Our starting design is a 67-residue minibinder whose two helices lie against a Knr4/Smi1-like domain-containing protein from Clostridium estertheticum. Every structure and binding change we discuss is a computer prediction, not an observation.

Here is the target, possibly one domain of the full protein: MDESTKKYLTKINLNSSTTREVLQRTEQGLNIEFPLDYRLFIEEFNGAEGEIGPNSYVVFWSLIDIIELNEACGVNEFAPGLVLIGSDGGAAYAFDNRDDSKAIVEVPFIGMELDEVKTCANTFLEFLEFLYKL

And here is the starting binder: MSELSEALSKLMRISRKLKKVVDELEEIEEREGSEEVAEIIDNLNEILEGILDGINDLISMIIEANR

This is the structural model for those sequences.
Amino acid sequence: MDESTKKYLTKINLNSSTTREVLQRTEQGLNIEFPLDYRLFIEEFNGAEGEIGPNSYVVFWSLIDIIELNEACGVNEFAPGLVLIGSDGGAAYAFDNRDDSKAIVEVPFIGMELDEVKTCANTFLEFLEFLYKL
Amino acid sequence: MSELSEALSKLMRISRKLKKVVDELEEIEEREGSEEVAEIIDNLNEILEGILDGINDLISMIIEANR
């Protein structure tokens, strides 16, 4: 995992690592190339849950959960081009796979659609900073 | 997992229908302009938002149970 991201993860609960094979299968199944900073995080910890900063609680799902929950939430039907990776309990966080930037966005579960997307950050590190500053 | 997918997908569809109802009531409010109509629609939408909050809680519980 990138050292600059570690400072935001001091109060978060981390899972056990996964394998590059599971990661590659997940990327193939979701038709996405995850950005490097997120790939290093998710390969090492395979998800996380906890506080980032004084006001934010986040769940980053495991790779298996990402596959299952993107399917279960009907993301390809309701918000095509997003890949959900976690939640704050009220809304989902996703990569916007509609363009090459892979911005991290927020989208509601309730009435999920592309018109409801709000851009949070352009990288995973910036996203952790975004959550920290809320 | 197929039972989780069916429940979650159904809740997502229900929430979408209810959001559409809220939107249509807001359109009526905007077009009619009556203060009395607006007050009734505001009350209806407050109830609908409470139901939507409950559905969101249920979605969150189902997702959490899958972890």

Along the binder's first helix, S5, L8 and S9 meet the target's A72, M12 nestles among the target's C73, F78, F109 and M112, and R13 forms a salt bridge with the target's E77. From the second helix, L52, I55, I59 and I63 cover the target's F109, I110 and neighbouring nonpolar surface. Each round adds mutations to the best design so far, which we call the parent sequence.

## Round 1: M12L

M12L is predicted to leave the binder holding the target less tightly. Methionine reaches the target's C73, F78, F109 and M112, whereas with leucine no reliable bound structure emerges. Both are hydrophobic, so we might infer that methionine's long, flexible shape matters here. We keep M12.

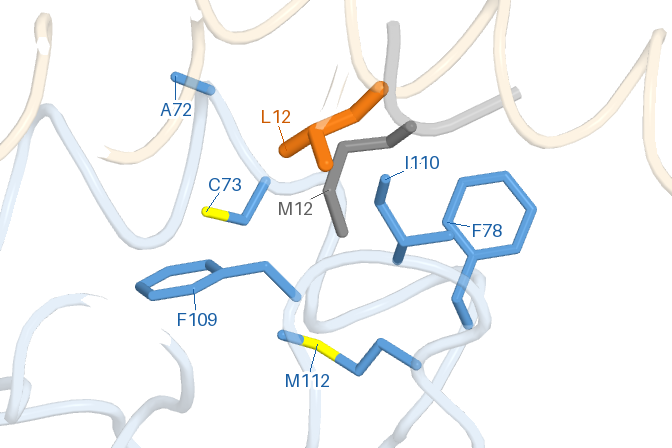
M12L near the target's C73, F78, F109 and M112, with the old side chain gray, the new one orange and target residues blue. Each close-up shows one of several predicted models, with close polar atoms joined by dashes; some don't hold up in repeat predictions, and the text doesn't count them.

## Round 2: E24T

The prediction for E24T in the binder is stronger binding. Neither residue at this first-helix position keeps in touch with the target, and the binder's S15 actually loses its hydrogen bond to the backbone of the target's G111. The contacts don't explain the gain. E24T joins the parent sequence.

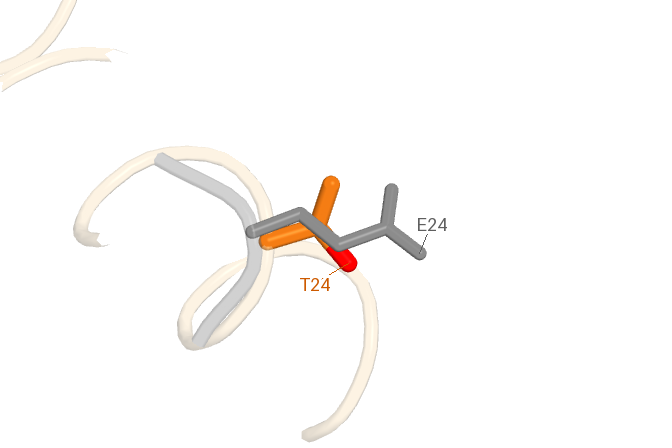
E24T, with no target residue close enough to draw.

## Round 3: M12I, S15D, S60N

When M12I, S15D and S60N enter the parent sequence, predicted binding weakens. Of methionine's target partners, isoleucine retains only C73. The binder's D15 and N60 merely graze the target's I110, and the hydrogen bond from S60 to the target's G89 backbone is gone.

The binder's S2 and S5 pick up the target's E68, but its L52 and I55 leave I110. Thinner hydrophobic packing is a plausible cause, though we can't blame any single mutation. We keep none.

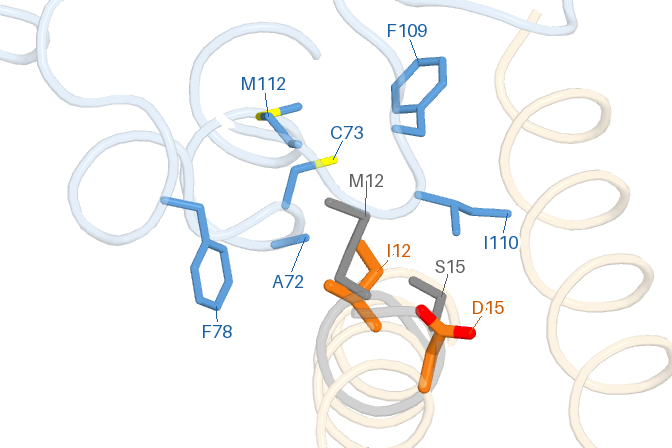
M12I and S15D near the target's C73, F78, F109 and I110.

## Round 4: R16H, E35S, I40A

In this binder, R16H, E35S and I40A together are predicted to boost binding. Histidine stays against the target's F78 but gives up arginine's hydrogen bond to the target's M112 backbone. Positions 35 and 40, in the second helix, make no lasting contact before or after.

Nearby, the binder's K19 settles against the target's I110 and G111, and its K20 gains a salt bridge with the target's E113. Those contacts may help, but this round can't divide the credit. All three mutations go forward.

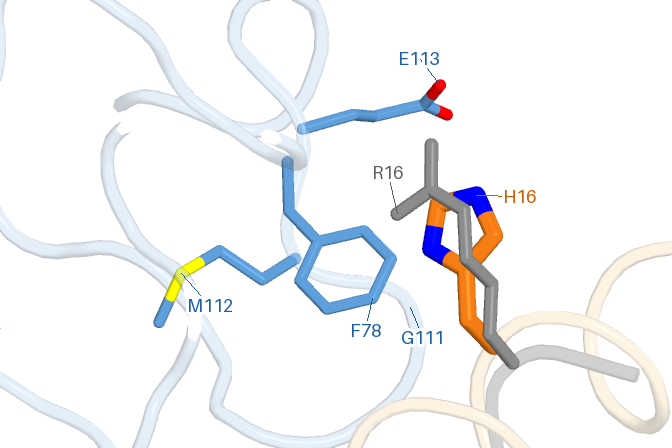
R16H beside the target's F78, G111, M112 and E113.

## Round 5: M12Q, S60Q, N66R

Once M12Q, S60Q and N66R are in the sequence, affinity is expected to be lower. The binder's Q12 hydrogen-bonds to the backbone of the target's C73 and F109. Its Q60 trades the bond with the target's G89 for one with S87, and its R66 turns a hydrogen bond with the target's E68 into a salt bridge. Meanwhile, the binder's K19 leaves the target's I110.

Polar groups must shed water to make such bonds, and glutamine may repay that cost poorly in methionine's greasy site. With three changes, that remains a guess. The parent sequence stands.

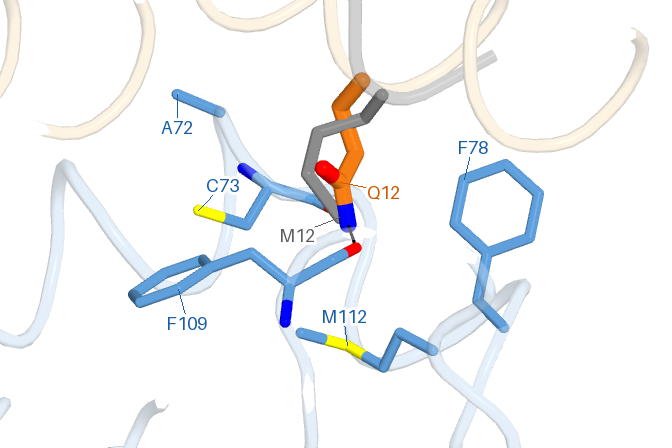
M12Q among the target's C73, F78, F109 and M112.

## Round 6: R13D, K19H, E32D

The variant with R13D, K19H and E32D has an estimated affinity below that of the parent sequence. Aspartate at 13 replaces the salt bridge to the target's E77 with neighbouring negative charges. Histidine at 19 keeps the target's G111 but loses I110, and position 32 stays out of the interface. Either interface change could contribute, and we drop all three mutations.

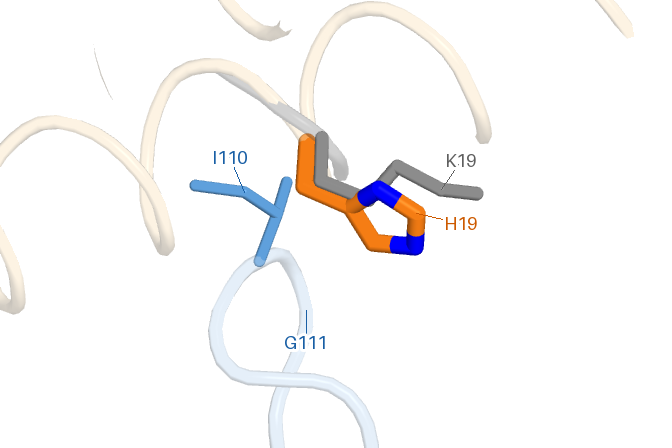
K19H beside the target's I110 and G111.

## Round 7: R13D, H16Y, V37A

R13D, H16Y and V37A are expected to leave the binder holding on about as tightly. The binder's D13 again faces the target's E77, tyrosine at 16 keeps the target's F78 and adds G111, and position 37 has no lasting partner either way. So the like-charge pairing either costs little or is offset, perhaps by the larger ring. The parent sequence is unchanged.

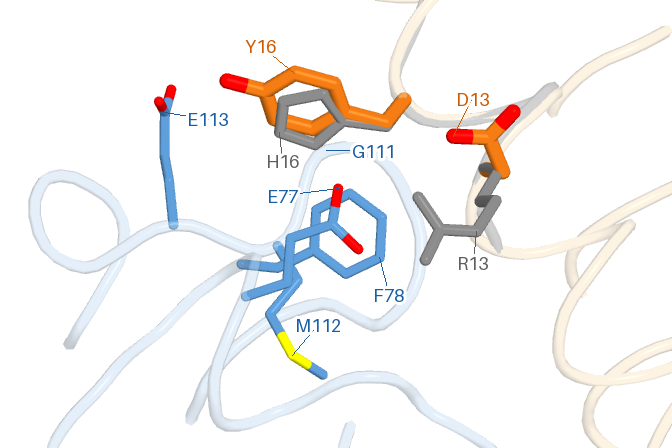
H16Y and R13D near the target's E77, F78 and G111.

## Round 8: H16R

For H16R in the binder, the forecast is weaker binding. Arginine touches the target's F78, as histidine does, and recovers the hydrogen bond to the target's M112 backbone, yet fares worse. Perhaps a ring suits this spot beside F78 better than a long, charged chain. This isolated reversal suggests that R16H contributed in round 4, and we keep histidine.

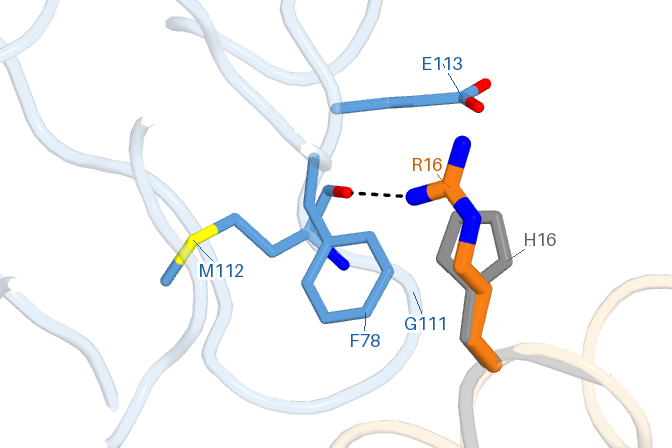
H16R beside the target's F78 and M112.

## Round 9: E30D

When we introduce E30D into the parent sequence, modelled binding is essentially unchanged. This first-helix side chain gets shorter, keeps its charge and engages the target in neither form. We stay with E30.

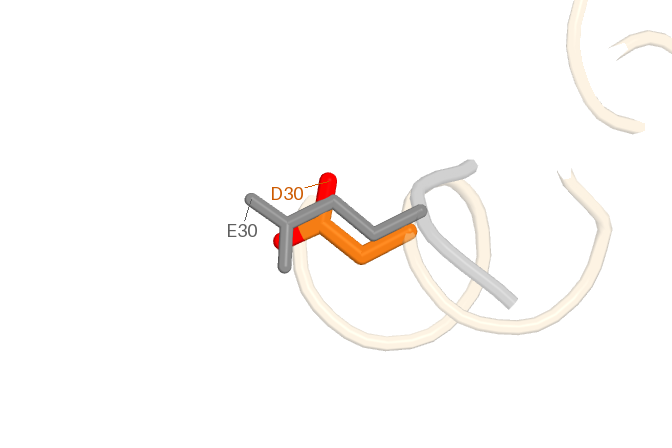
E30D, with no target residue within drawing range.

## Round 10: S60D

In this binder, S60D is not expected to alter binding appreciably. Aspartate rests against the target's G89 where serine made a backbone hydrogen bond, and the binder's N56 loses its bond to the target's G90 backbone. These particular bonds seem to add little on balance. S60 remains.

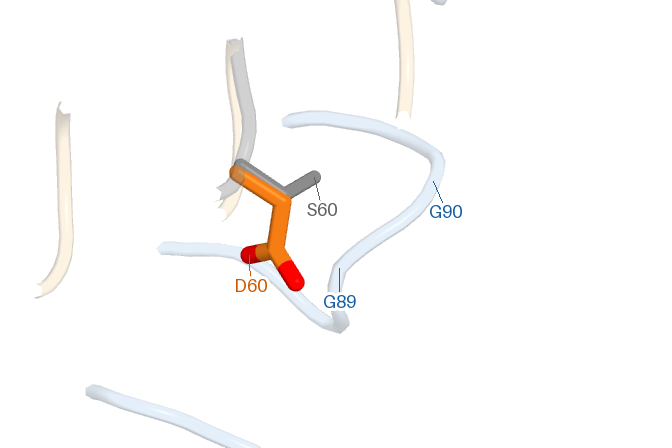
S60D next to the target's G89 and G90.

## Round 11: R13E, H16R, K19E

With R13E, H16R and K19E in the sequence, predicted affinity is far lower. The parent sequence uses these positions to meet the target's E77, F78, I110 and G111, but the variant has no trustworthy bound arrangement to inspect. H16R is already unfavorable alone, and turning two positive residues negative near the target's acidic E77 and E113 may compound it. We discard the set.

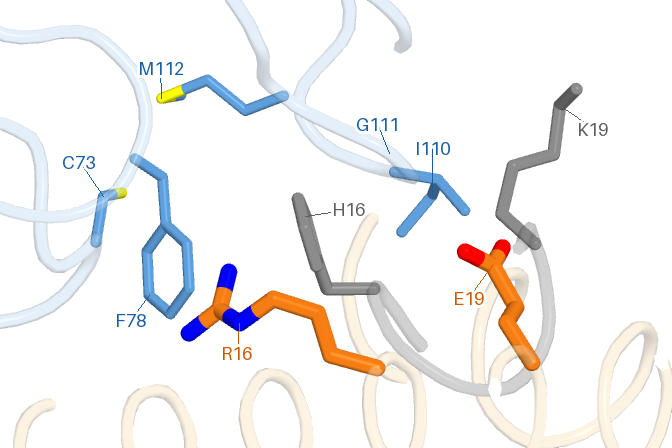
H16R and K19E near the target's F78, I110, G111 and M112.

## Round 12: R13I

We estimate the R13I variant's affinity to be close to that of the parent sequence. The salt bridge with the target's E77 disappears, and isoleucine only brushes the target's F78. Together with round 7, this suggests the bridge is dispensable, as salt bridges competing with water often are. With nothing gained, R13 stays.

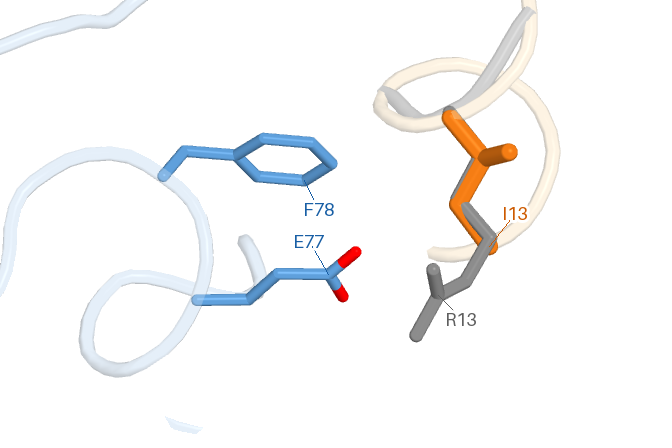
R13I beside the target's E77 and F78.

## Round 13: S15D, K19R, I63L

S15D, K19R and I63L are predicted to leave the binder gripping far less tightly. The binder's D15 gains a hydrogen bond to the target's G111 backbone, but its R19 keeps G111 while losing I110. In the second helix, leucine at 63 retains the target's F109 and loses W61 and L69.

The binder's S2 and S5 gain contact with the target's E68, while its L8, K20 and L52 let go of the target's A72, E113 and I110, respectively. Such scattered changes suggest a shifted fit that we can't pin on one mutation. None is kept.

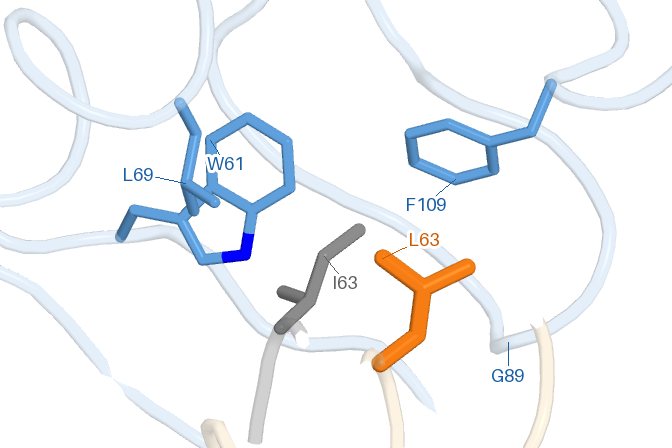
I63L near the target's W61, L69 and F109.

## Round 14: R67K

The computed verdict on R67K is that binding stays about as it is. At the binder's tail, lysine preserves the salt bridge to the target's E49 and loses arginine's contact with the target's V59. Either positive residue appears to serve, and we retain R67.

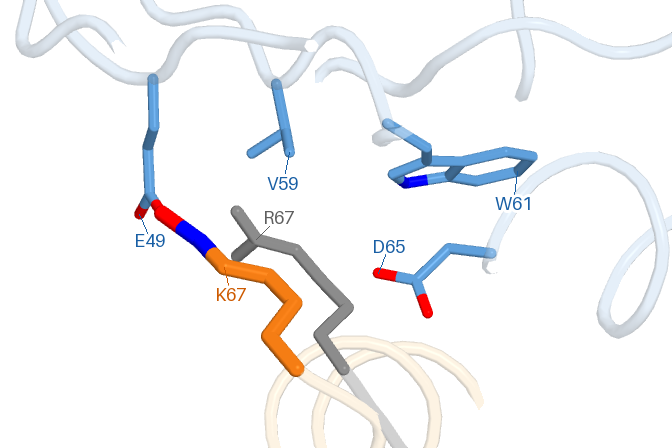
R67K near the target's E49 and V59.

## Round 15: S5L

When S5L goes into the parent sequence, predicted binding improves greatly. Serine, early in the first helix, hydrogen-bonds to the target's E68, whereas leucine lies against both E68 and A72. It plausibly covers alanine's methyl group and the carbon stem of glutamate, and leucine also favors helices more than serine does.

The wider fit adjusts too. The binder's S9, L48 and L52 gain the target's A72, I110 and F109, respectively, while its L8 leaves the target's C73 and its M12 leaves the target's F78 and F109. S5L is carried forward.

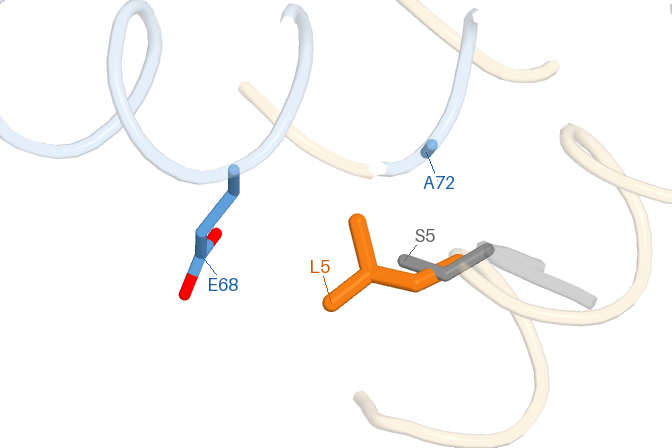
S5L against the target's E68 and A72.

## Round 16: M1N

In this binder, M1N makes no real difference to predicted binding. The terminal methionine only skims the target's E68, and asparagine has no regular partner, so there seems little to lose. We leave M1 in place.

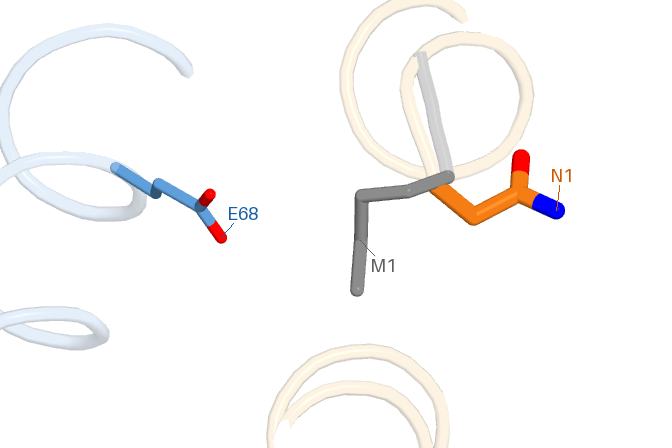
M1N near the target's E68.

## Round 17: S9T

Once S9T is in the sequence, affinity should be about the same, the prediction says. Where serine rests against the target's A72, threonine hydrogen-bonds to its backbone. The binder's L8, M12 and R13 also gain the target's C73, M112 and F78, respectively. Evidently, more contacts need not mean a better design. S9 stays.

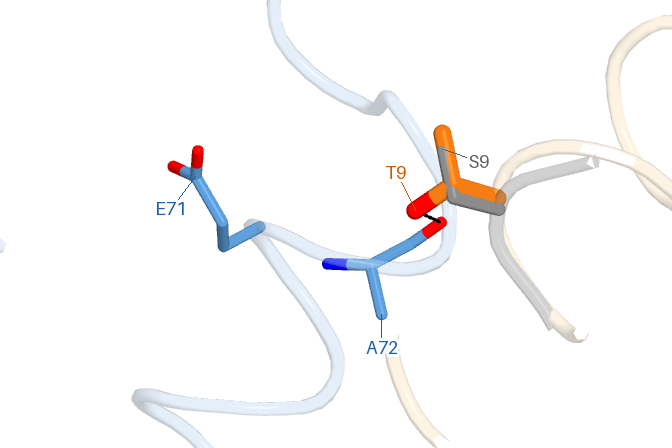
S9T beside the target's E71 and A72.

## Round 18: K20I

The K20I variant's estimated affinity is similar to that of the parent sequence. Lysine's salt bridge with the target's E113 vanishes, and isoleucine finds nothing to replace it. This bridge also looks optional, which makes it a doubtful explanation for round 4. We keep K20.

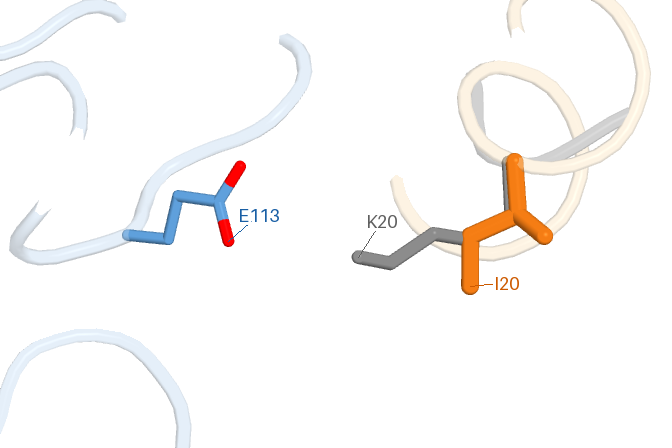
K20I near the target's E113.

## Round 19: I51A

I51A is predicted to leave the binder holding the target less tightly. Isoleucine, in the second helix, makes only glancing contact with the target's I110, and alanine makes none that lasts. The binder's M12 regains the target's F78, F109 and M112, but its S9, L48 and L52 lose the contacts acquired in round 15. We might infer that I51 supports the helices in that arrangement, so it stays.

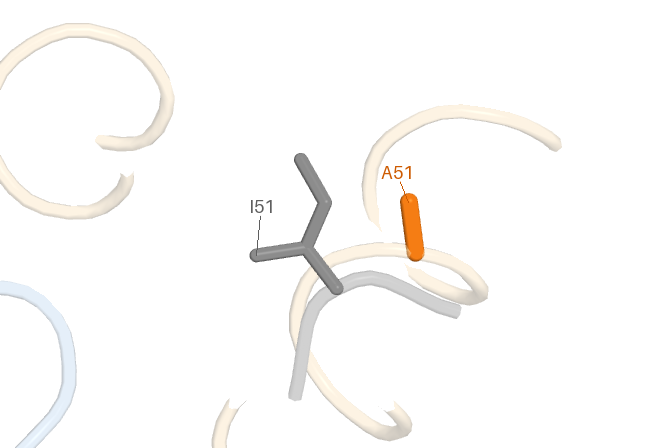
I51A, with the old binder laid onto the new pose and no target residue close enough to draw.

## The resulting design

The best design is the one from round 15, carrying S5L, R16H, E24T, E35S and I40A. It is predicted to bind far better than the start, and its modelled interface is a confident one.

Here is its sequence: MSELLEALSKLMRISHKLKKVVDTLEEIEEREGSSEVAEAIDNLNEILEGILDGINDLISMIIEANR

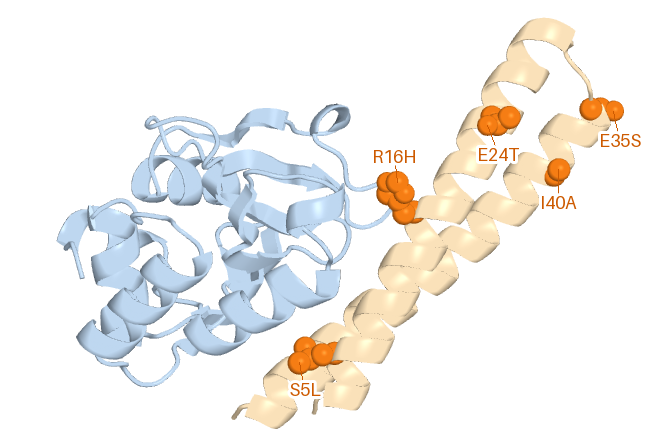
The whole final complex, with the target pale blue, the binder pale orange and side chains that differ from the start as orange spheres.

So what does this target want? The predictions favor nonpolar coverage of its helical surface around L69, A72 and C73 and of its loop at F109 and I110. On the binder's first helix, that means leucine at 5 against the target's E68 and A72, methionine at 12 by the target's C73, and histidine at 16 against the target's F78, with tyrosine a possible alternative. Lysine at 19, on the target's I110 and G111, looks worth keeping: every variant replacing it fares worse, though each carries other mutations.

On the second helix, the favored design puts L48, L52, I55 and I59 over the target's F109 and I110, supported by I51, with I62 reaching the target's L69. Of these, only I51 is tested directly. The salt bridges from binder positions 13 and 20 each appear optional, and position 67 accepts arginine or lysine.

The predictions argue against replacing M12, even with leucine, restoring arginine at 16, shrinking I51, or making 13 and 19 acidic alongside that arginine. Above all, they favor well-fitted nonpolar packing over collecting extra hydrogen bonds.